# A nanobody against DNA-3-methyladenine glycosylase II

An arginine on a surface loop marked the binding site on the target, DNA-3-methyladenine glycosylase II, a DNA repair enzyme from Actinomycetes. All structures and outcomes here were computed, and no affinity was measured.

Target sequence: MVADVVDPAAVRGPEVLLEPLRTDGPVVRVRTGDLWEAVGTAITRQVIKAGHARKLHRAFCEAHGTRTDTVAGPAWAFPRPEVVLTLSDEDFAGLGMTFFRTALRAAAEAVSKHHQDWAGLPGADLVAALRTIRRIGPWTAHAAVADHTNRFDFYPYSDLAVRTWAARLAPSVDWPADDAGFAARWLSMAGEHLSDLTLLTLAWGVRHAQGVAV

Starting nanobody: QVQLVESGGGSVQAGGSLRLSCAASGRTSDVLAYAWFRQAPGKERENVAVILTFNGGTYYAESVKGRFTISRDNAKNTVYLQMNSLKPEDTAVYYCAADTEGSPGFTEAEFYDYWGQGTQVTVSS

Predicted structure:
């Protein structure tokens, strides 16, 4: 298990973003070390609200994943590629996953075939490899690689989450309304700390979602 | 086979409203997502809004969020785009599209199998 620690006190960049981030302290993020699991999770996560995505992910894992007993109770791994390739159209429909079926099958086949070829690829090359998978677009590929590596150097910075939290963290900044403009502004402001700033911003958003206590 | 026919385009002054319609016919039960795309002169085709048939979920490009609403009438097999507070930069040909295979990249034009011929929207200042 590989965990990364990002301490906002050690990050340089625009103080308008960093000052509120520093109040949360260091962020610990465990990598999704299994590329297949990162890809499968990214496929099921992007179309729907985060709460619904978590429910679908859990249901899929419980139905078809390998069970492991832990001190905190049972846990289920994401279903293996060979299992996914055995699932019927009805299996996906029964879980409300018809929309993800074609992409999941294509990804399962591709990752199974290319596991050695793709092992060790640097982030940009891995994104390019994942984009060759049928029905996988840029957002899914970037999100999977970010979760797999904990590096946000190639994250789609126009992502709604980044935009939403940037606006809340720094309301005084005149954020461009268009995707390309926002991404350019984010890249410019973050400089050499692009990956850490993006990770910290997303983590901040999870902790402060909707502005109410959990 | 899904056929899509757009209507409702036209000219309007800035601040005005238009409602686009997309009549779907054929094997519409196979459609997993409907979308509106637009293409302005000299620019690439871009996603405007998406509606998912399996849960009714919607997605909007940031440039139109709060001003445009996508909706669907299942009984009529028709998808609508209500466009309010129109701006000159909304001037484009608007296309209806349908996806029958599903994709997490649902904002990418290449993942849509069926397209209408488009309807022109012109917003004057």
């Amino acid at each position: 298990m590989v965990a990364d620690v990002v301490d906002p006190a050690a990050v340089r960049g625009p103080e308008v973003l960093l000052e509120p981030l520093r109040t949360d302290g260091p962020v610990v993020r465990v990598r999704t070390g299994d590329l297949w699991e990162a890809v499968g999770t990214a496929i099921t996560r992007q179309v729907i609200k985060a709460g619904h995505a978590r429910k679908l992910h859990r249901a899929f894992c419980e139905a078809h994943g390998t069970r492991t007993d832990t001190v905190a109770g049972p846990a289920w791994a994401f279903p293996r590629p060979e299992v996914v390739l055995t699932l019927s159209d009805e299996d996906f429909a029964g879980l409300g996953m018809t929309f993800f079926r074609t992409a999941l099958r294509a990804a399962a086949e591709a990752v199974s075939k290319h596991h050695q070829d793709w092992a060790g690829l640097p982030g940009a090359d891995l994104v390019a490899a994942l984009r060759t998978i049928r029905r996988i677009g840029p957002w899914t590929a970037h999100a999977a690689v970010a979760d797999h590596t904990n590096r946000f150097d190639f994250y789609p910075y126009s992502d709604l989450a980044v935009r939403t939290w940037a606006a809340r963290l720094a309301p005084s900044v005149d954020w461009p309304a268009d995707d390309a403009g926002f991404a350019a502004r984010w890249l410019s402001m973050a400089g050499e700390h692009l990956s850490d700033l993006t990770l910290l911003t997303l983590a901040w958003g999870v902790r402060h979602a909707q502005g109410v206590a959990v | 086979q899904v056929q899509l026919v757009e209507s409702g385009g036209g000219s309007v002054q800035a601040g005005g409203s238009l409602r686009l319609s997309c009549a779907a016919s054929g094997r519409t039960s196979d459609v997993l997502a409907y979308a509106w795309f637009r293409q302005a002169p000299g620019k690439e085709r871009e996603n405007v809004a998406v509606i998912l048939t399996f849960n009714g979920g919607t997605y909007y490009a940031e440039s139109v969020k709060g001003r445009f609403t996508i909706s669907r009438d299942n009984a009529k097999n028709t998808v609508y785009l209500q466009m309010n507070s129109l701006k000159p930069e909304d001037t484009a040909v608007y296309y209806c599209a349908a996806d029958t295979e599903g994709s997490p990249g649902f904002t990418e034009a290449e993942f849509y199998d069926y397209w209408g011929q488009g309807t022109q929207v012109t917003v004057s200042s």

With each chain numbered sequentially, that arginine was Arg135. The nanobody's CDR3 loop met it with salt bridges and hydrogen bonds, while side chains from all three CDRs gathered around the target's Phe99. Every change was made in the nanobody, and each mutant was compared with the current lead, the best design up to that point.

## Asp113 to Lys

Asp113, in CDR3, only grazed the target's Arg135. Replacing it with Lys was predicted to be helpful, and the mutant became the current lead. Lys113 made no lasting contact with the target, so the contacts did not explain the gain.

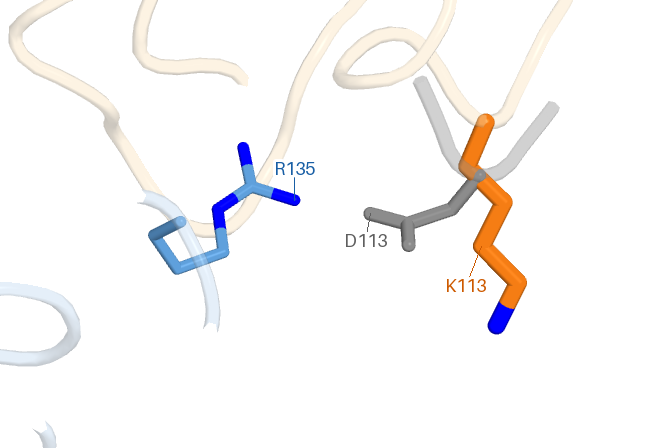
Asp113 to Lys near the target's Arg135, with the old side chain gray, the new one orange and target residues blue. In every panel, a dashed line is a polar contact in that particular model; only those that persist from model to model count as bonds in the text.

## Phe111 to Leu

Phe111 of CDR3 lay against the target's Arg135, Ile136 and Gly137, and its backbone hydrogen-bonded to Arg135. Leu in its place was predicted to be harmful. The hydrogen bond survived but the packing did not, suggesting that a flat ring covered this loop better than a smaller, branched side chain.

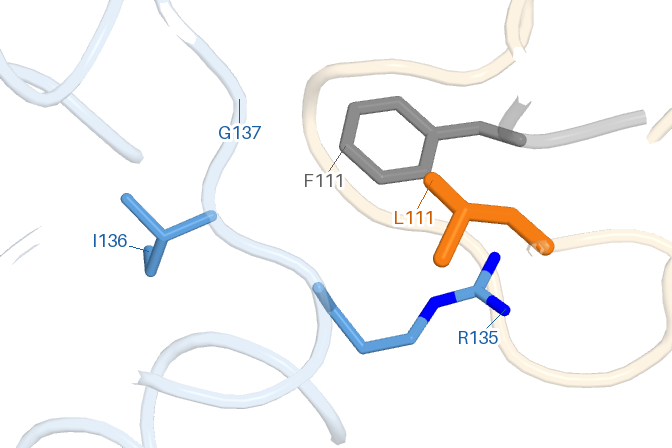
Phe111 to Leu, with the target's Arg135, Ile136 and Gly137.

## Tyr59 to Arg and Gly105 to Leu

Tyr59 in CDR2 rested on the target's Val47 and hydrogen-bonded to its backbone, while Gly105 in CDR3 brushed the target's Thr140. Together, Arg59 and Leu105 were predicted to be very harmful. The mutant could not be placed reliably on the target. Losing the tyrosine's contacts or adding nonpolar bulk near Thr140 could each have been responsible.

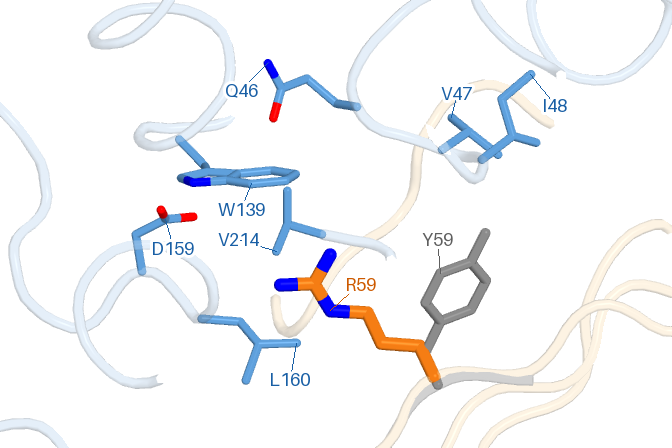
Tyr59 to Arg, overlaid on the lead's pose, with target residues including Gln46, Val47 and Ile48.

## Leu32 to Gln

Leu32 in CDR1 packed against the target's Thr98 and Phe99. The change to Gln was predicted to be harmful. Gln32 kept Phe99 but lost Thr98, and the nanobody's Pro104 lost touch with the target's Thr140. A polar amide probably suited this largely nonpolar patch less well.

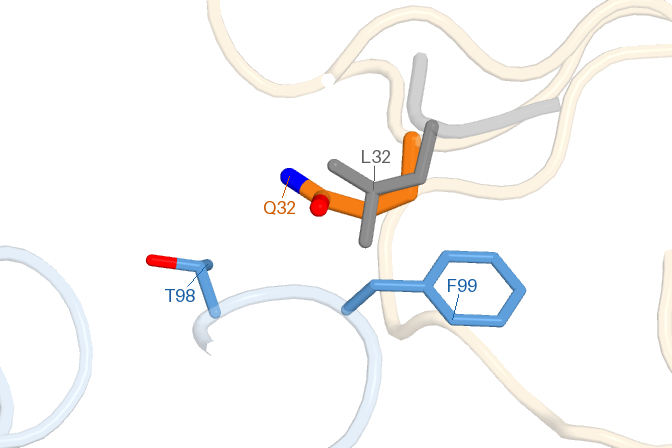
Leu32 to Gln beside the target's Thr98 and Phe99.

## Leu32 to Tyr and Phe106 to Trp

This mutant enlarged two neighbors of the target's Phe99: Leu32, which also touched Thr98, and CDR3's Phe106, which also touched Val47. The pair was predicted to be severely harmful, leaving no dependable binding mode. The larger rings may have crowded Phe99, although neither was tested alone.

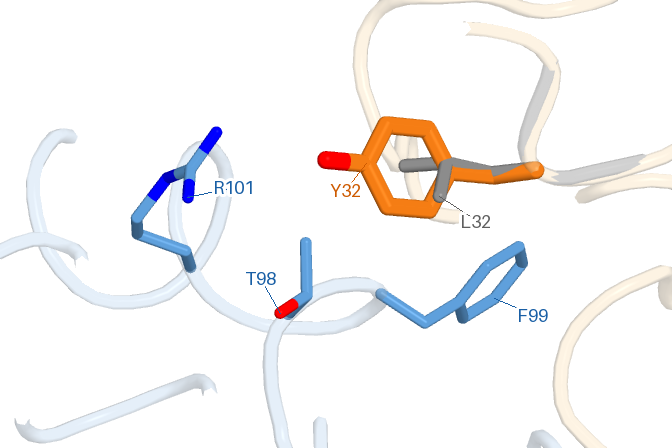
Leu32 to Tyr, overlaid on the lead's pose, with the target's Thr98, Phe99 and Arg101.

## Phe54 to Val and Pro104 to Asn

Phe54 in CDR2 leaned on the target's Phe99, and Pro104 in CDR3 nestled against its Ile43, Ala103 and Thr140. Changing them to Val and Asn was predicted to be highly harmful. No clear pose emerged. The mutant gave up both an aromatic contact and a rigid, nonpolar ring, and either loss might have mattered.

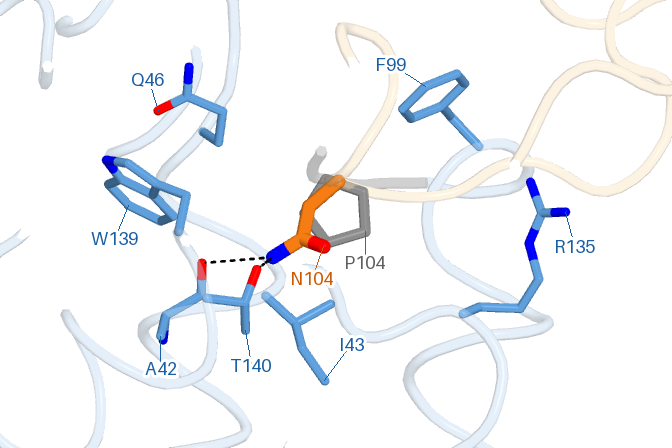
Pro104 to Asn among target residues including Ile43, Gln46, Phe99 and Thr140.

## Asn55 to Ser and Asp99 to Thr

Asn55 in CDR2 skimmed the target's Ile48 and His52, whereas Asp99 in CDR3 formed a salt bridge with its Arg135. Ser55 and Thr99 together were predicted to be very harmful, and the pose became uncertain. Removing the charge facing Arg135 was the likelier cause, but this mutant could not separate the two changes.

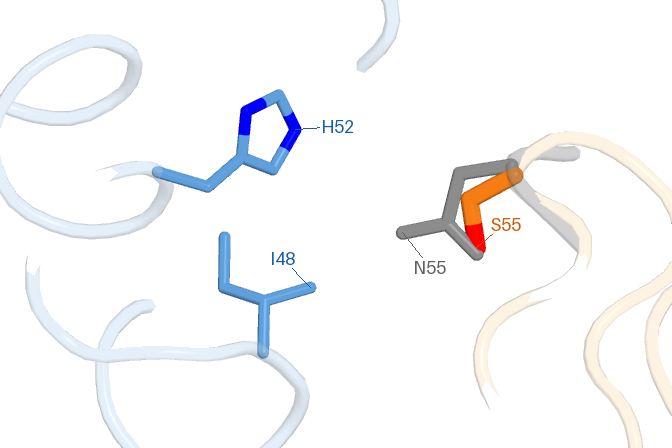
Asn55 to Ser, overlaid on the lead's pose, near the target's Ile48 and His52.

## Thr53 to Arg

Thr53 in CDR2 had no persistent contact with the target. Arg at this position was predicted to be severely harmful, with no reliable complex formed. Direct contacts offered no explanation, though a long, charged side chain might have distorted the loop carrying the nanobody's Leu52 and Phe54.

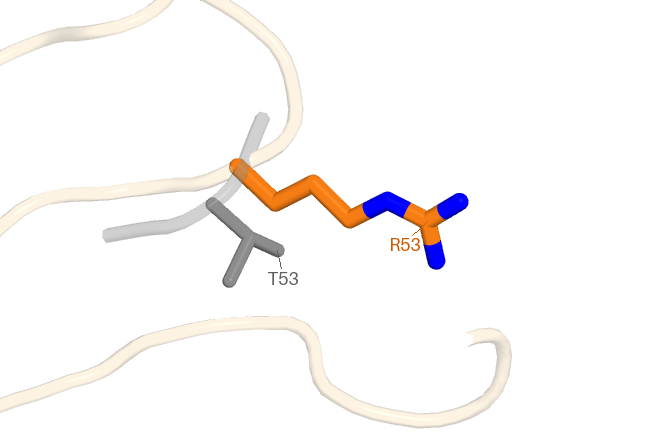
Thr53 to Arg, with no target residue close enough to be drawn.

## Phe54 to Ile and Gly105 to Leu

Here Ile replaced the Phe54 ring that met the target's Phe99, and Leu replaced Gly105 at the edge of the target's Thr140. The combination was predicted to be highly harmful and gave no trustworthy pose. Both positions had now been changed only in pairs, so a need for the ring and a poor fit for Leu105 remained equally plausible.

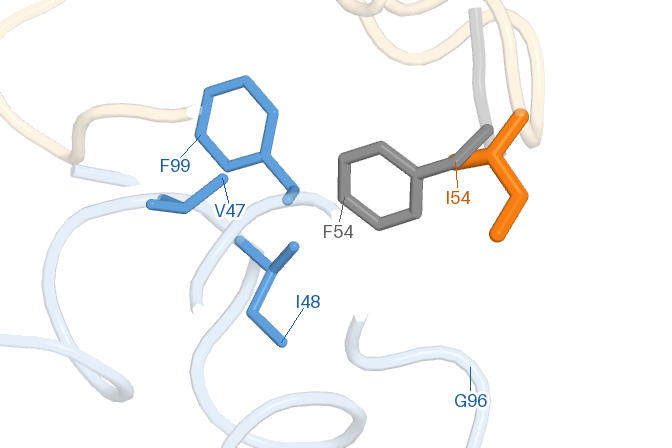
Phe54 to Ile, overlaid on the lead's pose, with the target's Val47, Ile48, Gly96 and Phe99.

## Pro104 to Tyr

Pro104, seated against the target's Ile43, Ala103 and Thr140, was next changed alone, to Tyr. This was predicted to be harmful. The nanobody shifted, and Tyr104 lay on the target's Gly137 and Pro138, with its backbone hydrogen-bonded to Gln46.

The nanobody's Leu52 gained contact with Val47, and its Glu101 with Thr102 and Arg135. However, Ser103 lost its hydrogen bond to the Arg135 backbone, and Phe111 left Ile136 and Gly137. Tyrosine was probably too large for the proline's niche, and the new contacts apparently did not repay the displacement.

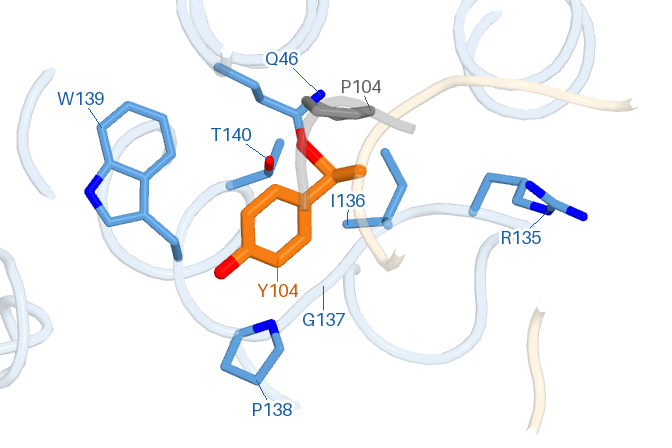
Pro104 to Tyr, with the target's Gln46 and the stretch from Arg135 to Thr140.

## Glu110 to Asp

Glu110 in CDR3 did not touch the target consistently. Shortening it to Asp was predicted to be harmful. Asp110 made no stable contact either, but the nanobody's Pro104 again came away from the target's Thr140. An indirect effect on CDR3 shape was possible, though the contacts did not show how.

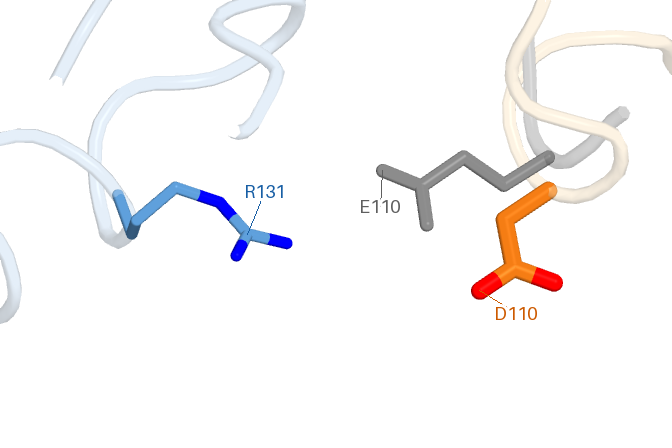
Glu110 to Asp near the target's Arg131.

## Gly102 to Tyr and Ser103 to Phe

Both CDR3 residues engaged the target's Arg135. Gly102 hydrogen-bonded to it through the nanobody backbone, and Ser103 pressed against it and hydrogen-bonded to its backbone. Introducing Tyr and Phe was predicted to be very harmful, and no convincing pose remained. Two large rings probably could not fit where the loop ran so close to the target, though their separate effects were unknown.

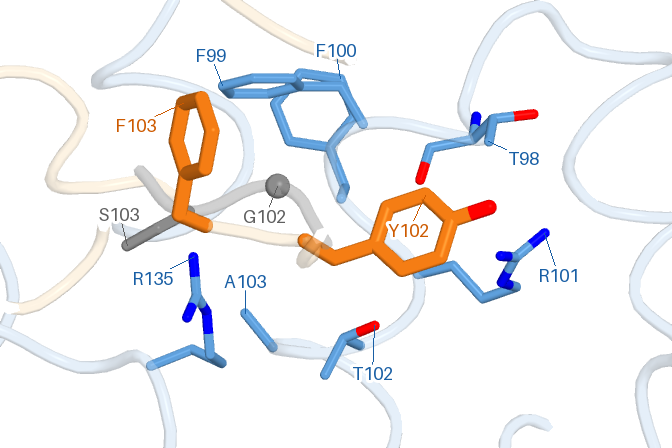
Gly102 to Tyr and Ser103 to Phe, overlaid on the lead's pose, with the target's Thr98 to Ala103 and Arg135.

## Gly105 to Asp and Ala109 to Glu

In CDR3, Gly105 had only marginal contact with the target's Thr140, and Ala109 had no regular partner. Making both acidic was predicted to be helpful, and this mutant became the current lead.

Asp105 packed against the target's Gly137, Trp139 and Thr140, and hydrogen-bonded to their backbone and to the Thr140 side chain. These residues lie at the start of a helix, where exposed backbone NH groups suit a carboxylate, as they would not suit the leucine tried earlier. Glu109 stayed clear of the target. Asp105 was thus the likelier source of the gain, although it was never tested alone.

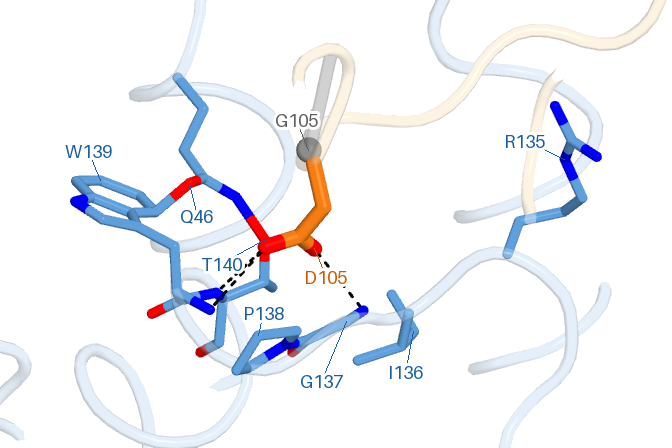
Gly105 to Asp, with the target's Gln46 and the stretch from Arg135 to Thr140.

## Asp99 to Gln

The nanobody's Asp99, still salt-bridged to the target's Arg135, was changed alone to Gln. The result was predicted to be severely harmful, with no well-defined pose. Gln can hydrogen-bond but, like the Thr tried before, is uncharged, so the interface probably depended on a carboxylate here.

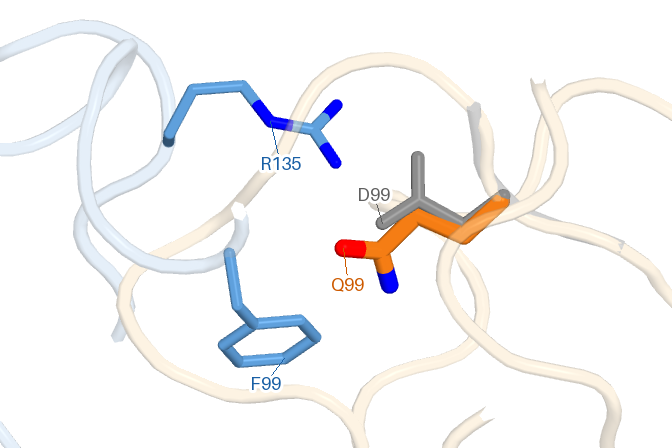
Asp99 to Gln, overlaid on the lead's pose, with the target's Phe99 and Arg135.

## Phe106 to Ala

In the current lead, Phe106 sat against the target's Ile48 and Phe99. Trimming it to Ala was predicted to be highly harmful. The nanobody no longer settled reliably on the target, probably because a methyl group could not fill the ring's hydrophobic space. The earlier Trp mutant hinted that extra bulk was no better, but it also carried a second change.

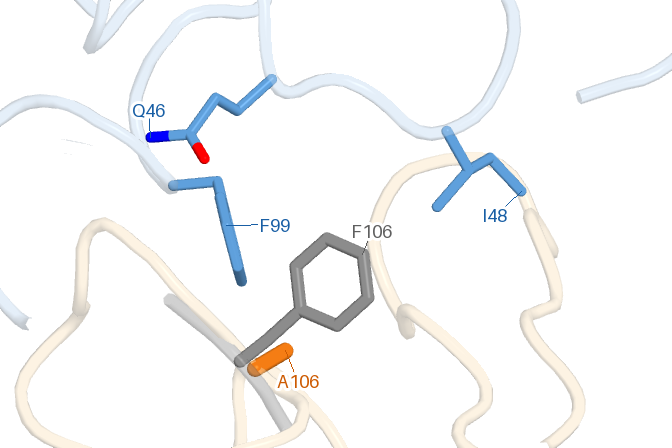
Phe106 to Ala, overlaid on the lead's pose, with the target's Gln46, Ile48 and Phe99.

## The final design

The best design carried Asp113 to Lys, Gly105 to Asp and Ala109 to Glu. It was predicted to be much better than the starting nanobody, although its modelled interface was only moderately confident.

Final nanobody: QVQLVESGGGSVQAGGSLRLSCAASGRTSDVLAYAWFRQAPGKERENVAVILTFNGGTYYAESVKGRFTISRDNAKNTVYLQMNSLKPEDTAVYYCAADTEGSPDFTEEEFYKYWGQGTQVTVSS

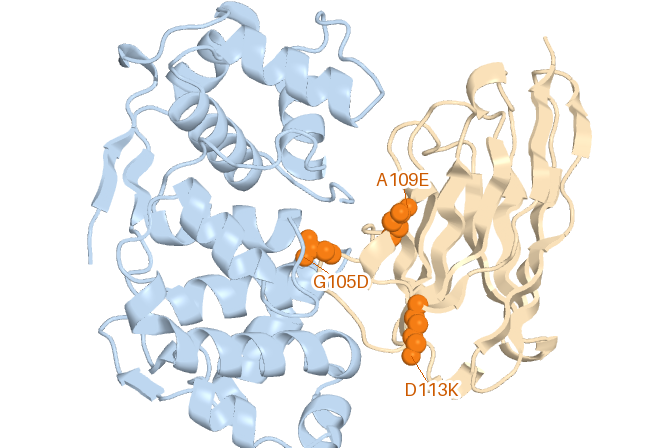
The final complex, with the target pale blue, the nanobody pale orange and side chains that differ from the start as orange spheres.

## What the predictions favored

Along the target's Arg135 loop, the predictions favored an acid at nanobody position 99, an aromatic ring at 111 and, less certainly, small residues at 102 and 103. At the adjoining helix start they favored Asp105, a short hydrogen-bond acceptor, introduced together with Glu109. Around the target's Phe99 they favored the hydrophobic Leu32 and Phe106, and possibly Phe54, while the compact Pro104 suited the niche by Ile43 and Ala103.

The predictions argued against neutralizing Asp99, shrinking Phe106 or Phe111, making position 32 polar, or putting large rings at 102 to 104. Positions without steady target contact also mattered, for reasons the contacts left open: Lys was preferred to Asp at 113, Thr to Arg at 53, and Glu to Asp at 110.